The target was the RNA polymerase sigma-70 factor, ECF subfamily, from Micromonosporaceae.

Target sequence: MPAQARIELTREQLAEFAAFYEGDFTPLVGLLIRSGASRDEAQDVAQEAMQVTLTNWPGVQSPKAFVRTVALRTLRRSWRVTQRDISAGKRVAQDAMTAAFDANEDIEEAIRMLRMLPEAQRVAFALHHDGYGHAEIAEITGQHRDTVRSNLRHARQKLLRMLNPDSTRKEANHGP

Starting minibinder sequence: MVERLVAAETDEEFRQIAREAPFALELYKEFRAYAERSGDPELEEKAERFREVVLDHLIDFLGL

Predicted starting complex, target first:
Amino acid sequence: MPAQARIELTREQLAEFAAFYEGDFTPLVGLLIRSGASRDEAQDVAQEAMQVTLTNWPGVQSPKAFVRTVALRTLRRSWRVTQRDISAGKRVAQDAMTAAFDANEDIEEAIRMLRMLPEAQRVAFALHHDGYGHAEIAEITGQHRDTVRSNLRHARQKLLRMLNPDSTRKEANHGP
Amino acid sequence: MVERLVAAETDEEFRQIAREAPFALELYKEFRAYAERSGDPELEEKAERFREVVLDHLIDFLGL
């Protein structure tokens, strides 16, 4: 019945989406970079996630969470297809160093540190940095709530240890 | 800038010092070494507080 009456967005719905897009695109790109994407990859994935969000706009009740769920799934799919070694920390995110920030050692180190985290910990930490609570992170990522809490604690502990000049001493001297 | 960290009393002062540092990570390493040599527990606690601040500072750079 409604094939030719496919719902087009109203003028008001388009304006709402445009405002959302303008306000959330840059934070979404930042999330993806903190989750392990290169700058170009993050922009491409964010754009795709925004297009999916636009397509579903009338039914989307939590746009920020929805677009982040789509974006993170898209990023993970991209990594499986290319088999890129993004999560291993063996590659520096050259695009971020070259295009956005001129050879800043702090930026280089932050990227290196984040890439050394296990993916689940890195993604949970990135969302928490953006202000999401544990329940929201669990919903967005599909992690169990108890796992989110543990991943966040471990991520921060690992990052703080990476700032320690003696980090090599810790590999052998402590375990649960 | 180590002298400013010794005098700093608030997290906002620590954040401002990190923002002004050309290389916040190197400043942290320098301050931590200073605190360890001093043996002063207050300076060691300040170094731990500054480490937390430097981590947050580094991650904020990646938000574009």
């Amino acid at each position: 019945m409604p094939a030719q009456a496919r719902i087009e967005l109203t003028r008001e719905q388009l304006a709402e989406f445009a405002a959302f897009y303008e306000g959330d695109f840059t934070p979404l790109v930042g999330l993806l970079i903190r989750s392990g994407a290169s700058r170009d990859e993050a922009q491409d994935v964010a754009q795709e996630a925004m297009q999916v969000t636009l397509t579903n706009w009338p039914g989307v009740q939590s746009p920020k969470a929805f677009v982040r769920t789509v974006a993170l799934r898209t990023l993970r799919r991209s990594w499986r297809v290319t088999q890129r070694d993004i999560s291993a920390g063996k590659r520096v995110a050259q695009d971020a160093m070259t295009a956005a920030f001129d050879a800043n050692e702090d930026i280089e180190e932050a990227i290196r540190m984040l890439r050394m985290l296990p993916e689940a910990q890195r993604v949970a930490f990135a969302l928490h940095h953006d202000g999401y609570g544990h329940a929201e992170i669990a919903e967005i990522t599909g992690q169990h709530r108890d796992t989110v809490r543990s991943n966040l604690r471990h991520a921060r502990q690992k990052l703080l240890r990476m700032l320690n000049p003696d980090s090599t001493r810790k590999e052998a001297n402590h375990g649960p | 800038m180590v002298e400013r960290l010794v005098a700093a009393e608030t997290d906002e002062e620590f954040r401002q010092i990190a923002r002004e540092a050309p290389f916040a990570l190197e400043l942290y390493k320098e301050f931590r070494a200073y605190a360890e040599r001093s043996g002063d527990p207050e300076l060691e606690e300040k170094a731990e507080r500054f480490r937390e601040v430097v981590l947050d500072h580094l991650i904020d750079f990646l938000g574009l």

All structures and binding changes were predicted by computation, and none was confirmed by measurement.

## Round 1: Leu62Ile

The Leu62Ile swap was predicted to benefit binding. In binder helix 4, Leu62 had rested against target Ala110, Ile111 and Leu114. Isoleucine kept Ala110 and Ile111, gave up Leu114 and reached target Ile33 and Arg34. Its branch lies closer to the backbone, a shape that may have better suited the space between these target segments. The variant became the reference.

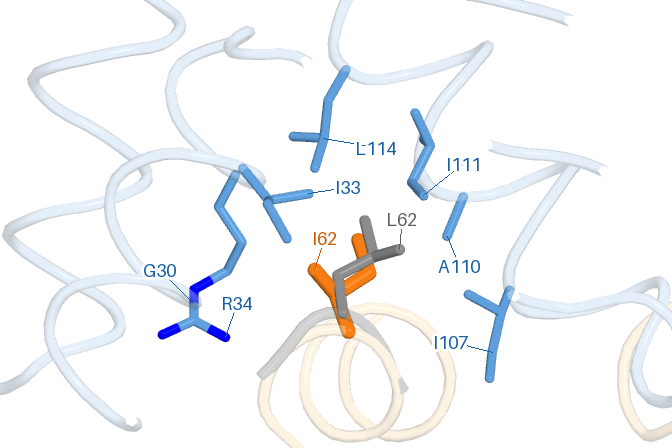
Leu62Ile is shown with the old side chain in gray, the new one in orange and target residues, including Ile33, Arg34, Ala110 and Ile111, in blue. Only one of the repeated predictions is pictured each time, with dashes for its possible hydrogen bonds; only those that persist from model to model count as bonds in the text.

## Round 2: Glu36Asn/Ile59Ser

Introduced into the reference, Glu36Asn/Ile59Ser greatly loosened predicted binding. Binder Glu36 had sat near the like charge of target Asp166, and Ile59 had nestled against target Leu114, Phe125 and His129. The variant could not be placed reliably. Loss of the hydrophobic isoleucine seemed the likelier cause, although neither swap was tested alone. Neither was kept.

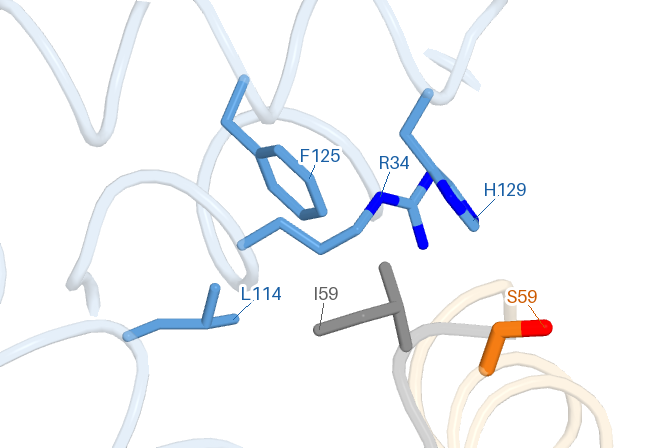
Ile59Ser is shown with target Arg34, Leu114, Phe125 and His129.

## Round 3: Glu52Val

The sequence containing Glu52Val was predicted to bind more loosely than the reference. Glu52, in binder helix 4, had formed a salt bridge with target Arg156 and leaned on target Leu160. The shorter, uncharged valine only grazed them, and binder Leu55 also lost touch with Arg156. The acidic side chain probably helped hold this arginine at the interface, and it was retained.

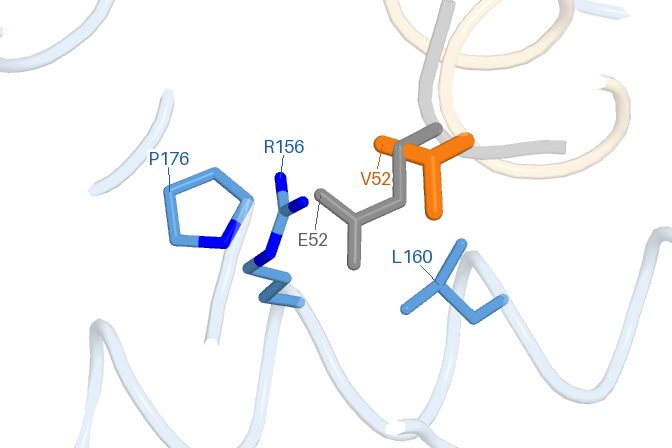
Glu52Val is shown with target Arg156 and Leu160.

## Round 4: Leu55Phe

For the Leu55Phe variant, computed affinity fell far below that of the reference. Leu55, in binder helix 4, had fitted among target Arg156, Leu159, Leu160 and Leu163. No dependable binding arrangement emerged with phenylalanine. Although hydrophobic, its large, rigid ring may have been the wrong shape for this leucine-rich patch. The swap was dropped.

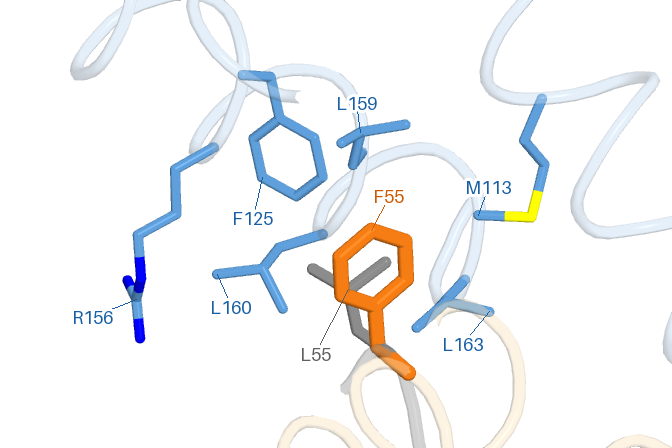
Leu55Phe is shown with target Arg156, Leu159, Leu160 and Leu163.

## Round 5: Leu55Gln

With Leu55Gln, the binder was expected to hold the target far more loosely. The variant had no trustworthy placement to compare with leucine's fit against target Arg156, Leu159, Leu160 and Leu163. Glutamine is close to leucine in size, which suggested that its polar amide was costly to bury there. The reference was unchanged.

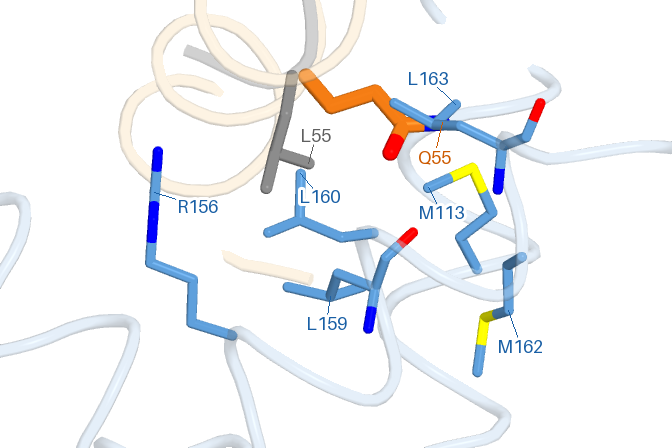
The Leu55Gln variant is overlaid on the earlier design's pose, with target Arg156, Leu159, Leu160 and Leu163.

## Round 6: Lys29Arg

The computed verdict on Lys29Arg was favorable. Lys29, in binder helix 3, had made no lasting contact with the target. Arginine hydrogen-bonded to the backbone of target Met162 and Leu163 and lay against target Pro165, while binder Tyr28 gained a hydrogen bond to target Asn164. Carbonyl oxygens left exposed at the end of a helix are good partners for a guanidinium group, which plausibly explained the gain. This variant became the reference.

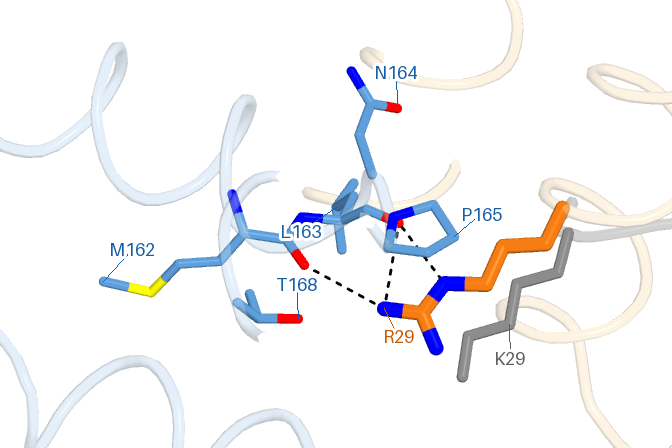
Lys29Arg is shown with target Met162, Leu163, Asn164 and Pro165.

## Round 7: Phe23Ser/Leu64Gln

Built into the reference, Phe23Ser/Leu64Gln tightened modelled binding. Both positions lay in binder loops. Phe23 had rested on target Glu105, whereas serine hydrogen-bonded to target Asp106. Leu64 had made a backbone hydrogen bond with target Arg39, whereas glutamine found no consistent partner. Elsewhere, binder Arg51 gained contact with target Asn164, and binder Leu25 lost its backbone hydrogen bond to Asp106.

A small hydroxyl side chain may have suited this acidic stretch better than an aromatic ring, but the effects of the two swaps were not separated. Both were carried into the new reference.

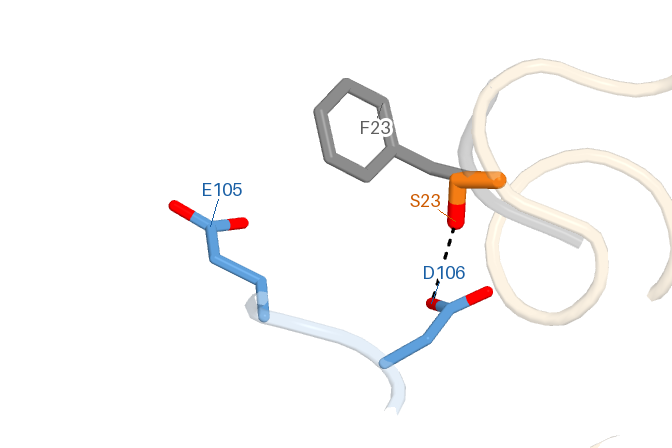
Phe23Ser is shown with target Glu105 and Asp106.

## Round 8: Ile59Arg

The sequence containing Ile59Arg was predicted to bind much more loosely. Binder Ile59 had sat against target Arg34, Leu114, Phe125 and His129, with a backbone hydrogen bond to Arg34. The variant's position on the target was uncertain. A long, positive side chain was presumably ill suited to a largely hydrophobic pocket already bordered by an arginine. Isoleucine stayed.

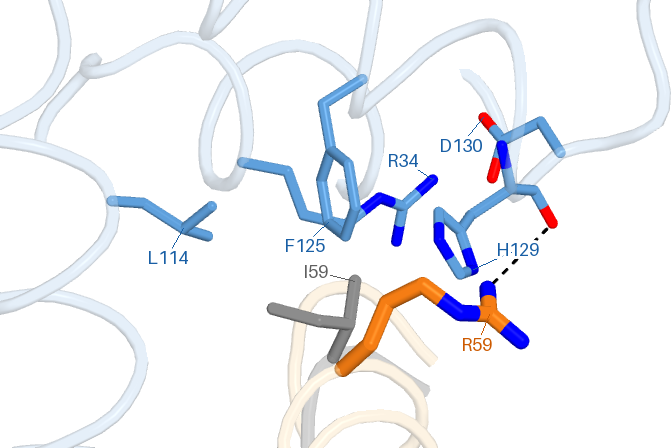
Ile59Arg is shown with target Arg34, Leu114, Phe125 and His129.

## Round 9: Arg32Gln

For the Arg32Gln variant, predicted affinity stayed about level with the reference. Arg32, in binder helix 3, had touched and hydrogen-bonded to target Asn164. Glutamine instead met target Pro165, and binder Arg51 lost its contact with Asn164. These loop interactions appeared to be minor or interchangeable. The swap was not adopted.

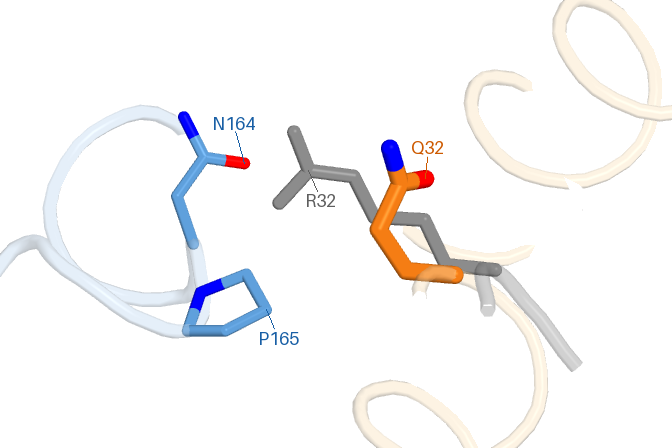
Arg32Gln is shown with target Asn164 and Pro165.

## Round 10: Asp60Asn

With Asp60Asn, the binder was expected to bind much like the reference. Asp60, in binder helix 4, had lain against target His129 and hydrogen-bonded to it. Asparagine kept only the hydrogen bond, and binder Arg51 again lost contact with target Asn164. The negative charge therefore seemed dispensable, though the reference kept aspartate.

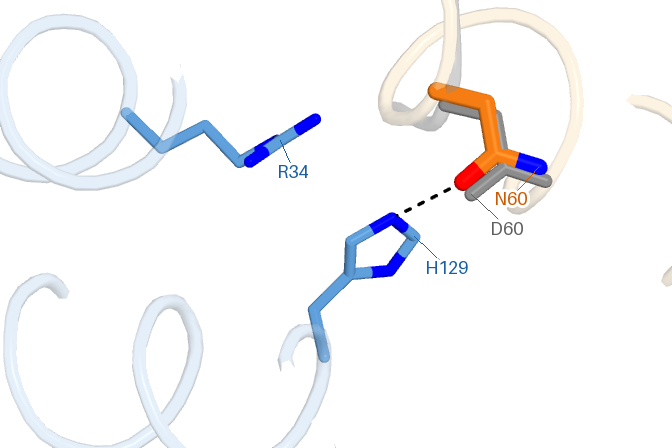
Asp60Asn is shown with target Arg34 and His129.

## Round 11: Leu55Lys

The Leu55Lys swap was computed to be strongly detrimental. Lysine preserved leucine's contacts with target Leu159 and Leu160 but not with Arg156, and the salt bridge from binder Asp56 to that arginine disappeared. Charge repulsion may have added to the cost of losing a well-fitted nonpolar residue. The swap was discarded.

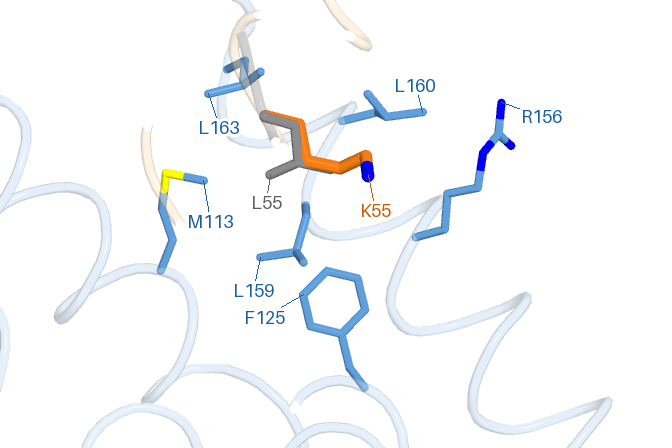
Leu55Lys is shown with target Arg156, Leu159 and Leu160.

## Round 12: Arg51Tyr

Placed in the reference, Arg51Tyr sharply weakened predicted binding. Arg51, in binder helix 4, had hydrogen-bonded to the backbone of target Leu160 and stretched along target Leu160, Leu163 and Asn164. Tyrosine kept all but the Asn164 contact and added a hydrogen bond to the backbone of target Arg161.

The changes spread further. Binder Arg29 and Ile59 lost their hydrogen bonds to target Leu163 and Arg34, respectively, binder Leu55 exchanged target Arg156 for Leu163, and binder Leu25 met target Asp106. Accommodating the ring may have disturbed the wider interface by more than the local gain could repay. Arginine was retained.

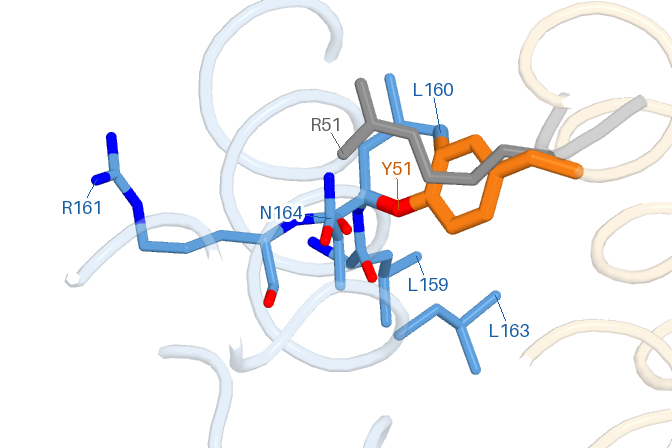
Arg51Tyr is shown with target Leu160, Arg161, Leu163 and Asn164.

## Round 13: Arg32Lys/Arg51Tyr

The sequence containing Arg32Lys/Arg51Tyr was modelled as binding far more loosely than the reference. Binder Lys32 still touched target Asn164 but lacked arginine's hydrogen bond. Binder Tyr51 bonded to the target backbone at Arg161 and Leu163 as well as Leu160. However, binder Tyr28 lost its contact with target Leu163, Arg29 lost its hydrogen bond there, and Leu55 again traded target Arg156 for Leu163. Tyrosine alone had already caused a large predicted loss, making it the probable cause. Neither swap was kept.

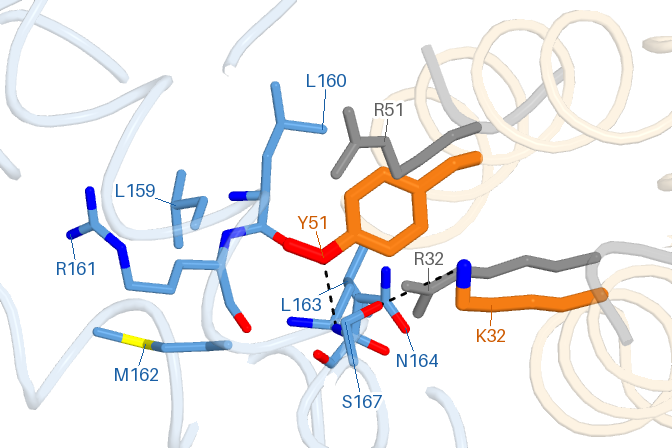
Arg32Lys/Arg51Tyr is shown with target Leu160, Arg161, Leu163 and Asn164.

## Round 14: Leu55Asp

For the Leu55Asp variant, predicted affinity dropped steeply. Leucine had contacted target Arg156, Leu159 and Leu160, whereas aspartate yielded no reliable complex. Any attraction to Arg156 was apparently too little to offset placing a short, charged group against the target's leucines. The reference stood.

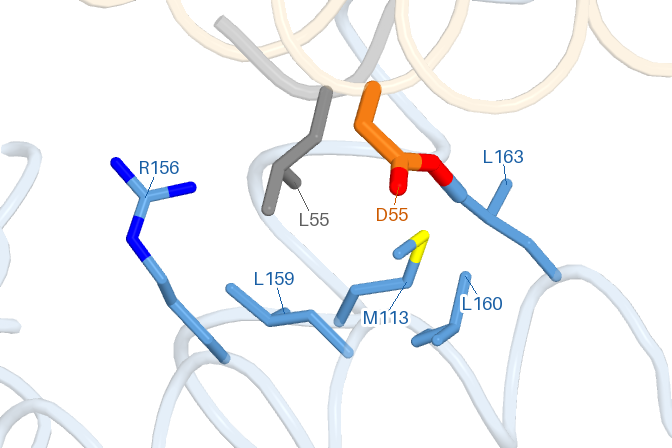
Leu55Asp is shown with target Arg156, Leu159 and Leu160.

## Round 15: Arg51Asn

With Arg51Asn, the binder was expected to bind more loosely. Asparagine still touched target Leu160 but lost arginine's hydrogen bond to that residue's backbone and its contacts with target Leu163 and Asn164. Binder Tyr28 settled against Asn164, evidently without making up the difference. Together with the tyrosine result, this suggested a need for both reach and flexibility. The swap was not kept.

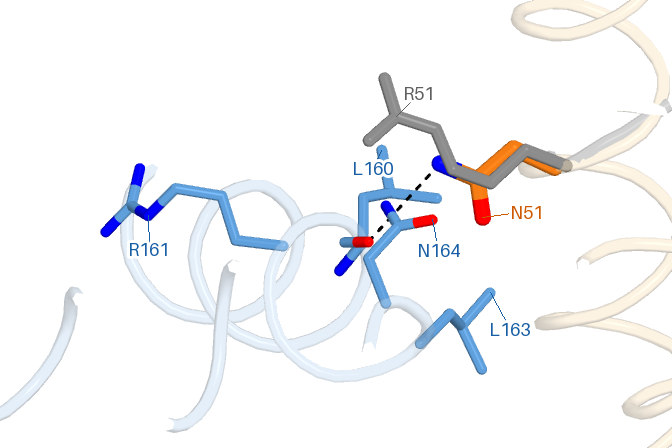
Arg51Asn is shown with target Leu160, Leu163 and Asn164.

## Round 16: Leu55Ile

The Leu55Ile swap was predicted to be highly detrimental. Isoleucine kept target Leu159 and Leu160 but contacted Leu163 in place of Arg156, and binder Arg29 lost its hydrogen bond to the Leu163 backbone. These modest changes did not fully explain so large a loss. Because the two residues are isomers, the result pointed to a requirement for shape as well as hydrophobicity. Leucine remained.

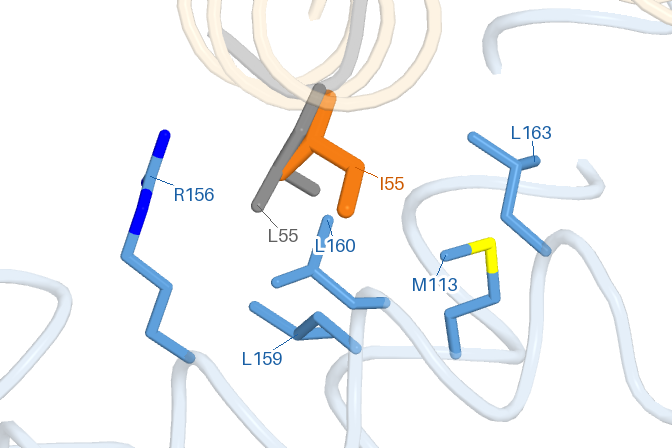
Leu55Ile is shown with target Arg156, Leu159, Leu160 and Leu163.

## Round 17: Arg32Leu

Introduced into the reference, Arg32Leu roughly preserved predicted binding. Leucine gave up arginine's interactions with target Asn164 and rested on target Pro165. Binder Arg51 also lost Asn164, while binder Phe61 gained contact with target Asp106. Tolerance of both glutamine and leucine implied that position 32 did not need a charge. The reference was unchanged.

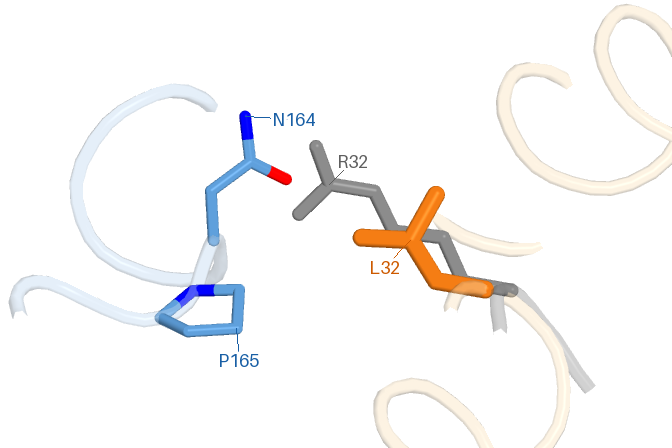
Arg32Leu is shown with target Asn164 and Pro165.

## Round 18: Arg32Glu/Ile59Trp

For the Arg32Glu/Ile59Trp variant, computed affinity fell far below that of the reference. Binder Glu32 lost arginine's hold on target Asn164 and found no stable replacement. Binder Trp59 retained isoleucine's neighbors, added target Ala126 and hydrogen-bonded to target His129, but lost the backbone hydrogen bond to target Arg34.

Binder Leu25 gained contact with target Asp106, and binder Arg29 formed a salt bridge with target Glu109 instead of bonding to Leu163. Target Asn164 lost its hydrogen bond with binder Tyr28 and its contact with binder Arg51. The bulky indole may have shifted the binder, or the new negative charge may have unsettled its neighbors; this round could not distinguish the two. Neither swap was kept.

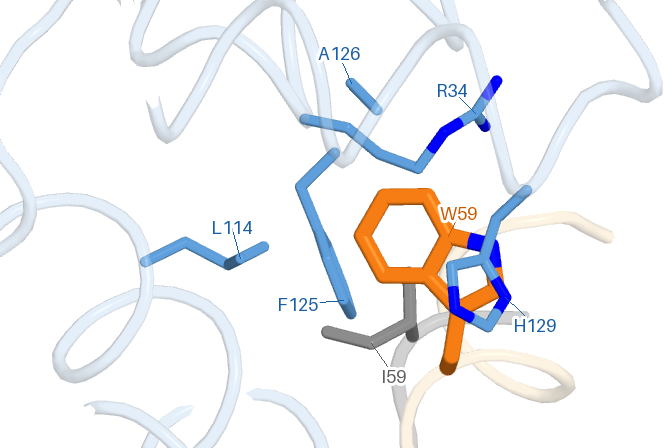
Ile59Trp is shown with target Arg34, Leu114, Phe125, Ala126 and His129.

## Final design and target preferences

The best design was the reference from round 7, which carried Phe23Ser/Lys29Arg/Leu62Ile/Leu64Gln. It was predicted to bind far better than the starting design, and its interface was modelled with confidence.

Final sequence: MVERLVAAETDEEFRQIAREAPSALELYREFRAYAERSGDPELEEKAERFREVVLDHLIDFIGQ

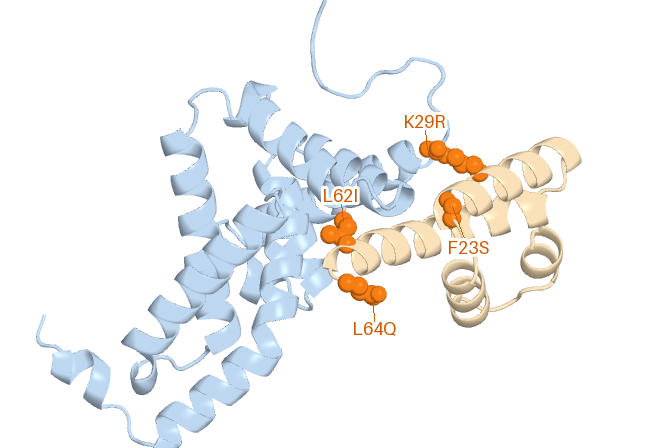
The whole final complex is shown with the target in pale blue, the binder in pale orange and the side chains that differ from the start as orange spheres.

The predictions favored an interface built on closely fitting aliphatic side chains in binder helix 4: leucine at 55 against target Arg156, Leu159 and Leu160, isoleucine at 59 against target Leu114, Phe125 and His129, and isoleucine at 62 between target Ile33 and Ile111. Around this core, they favored glutamate at 52, which joined binder Asp56 in pairing with target Arg156, and arginines at 29 and 51 to reach the target backbone near the end of its helix. Binder Ser23, beside target Asp106, and Gln64 were favored as a pair. Binder position 32 tolerated glutamine or leucine, and position 60 tolerated asparagine.

The predictions argued against polar, charged, aromatic or differently branched replacements at binder position 55, arginine at 59, valine at 52, and tyrosine or asparagine at 51. Serine and tryptophan at 59 also looked unfavorable, although each was tested only alongside another swap.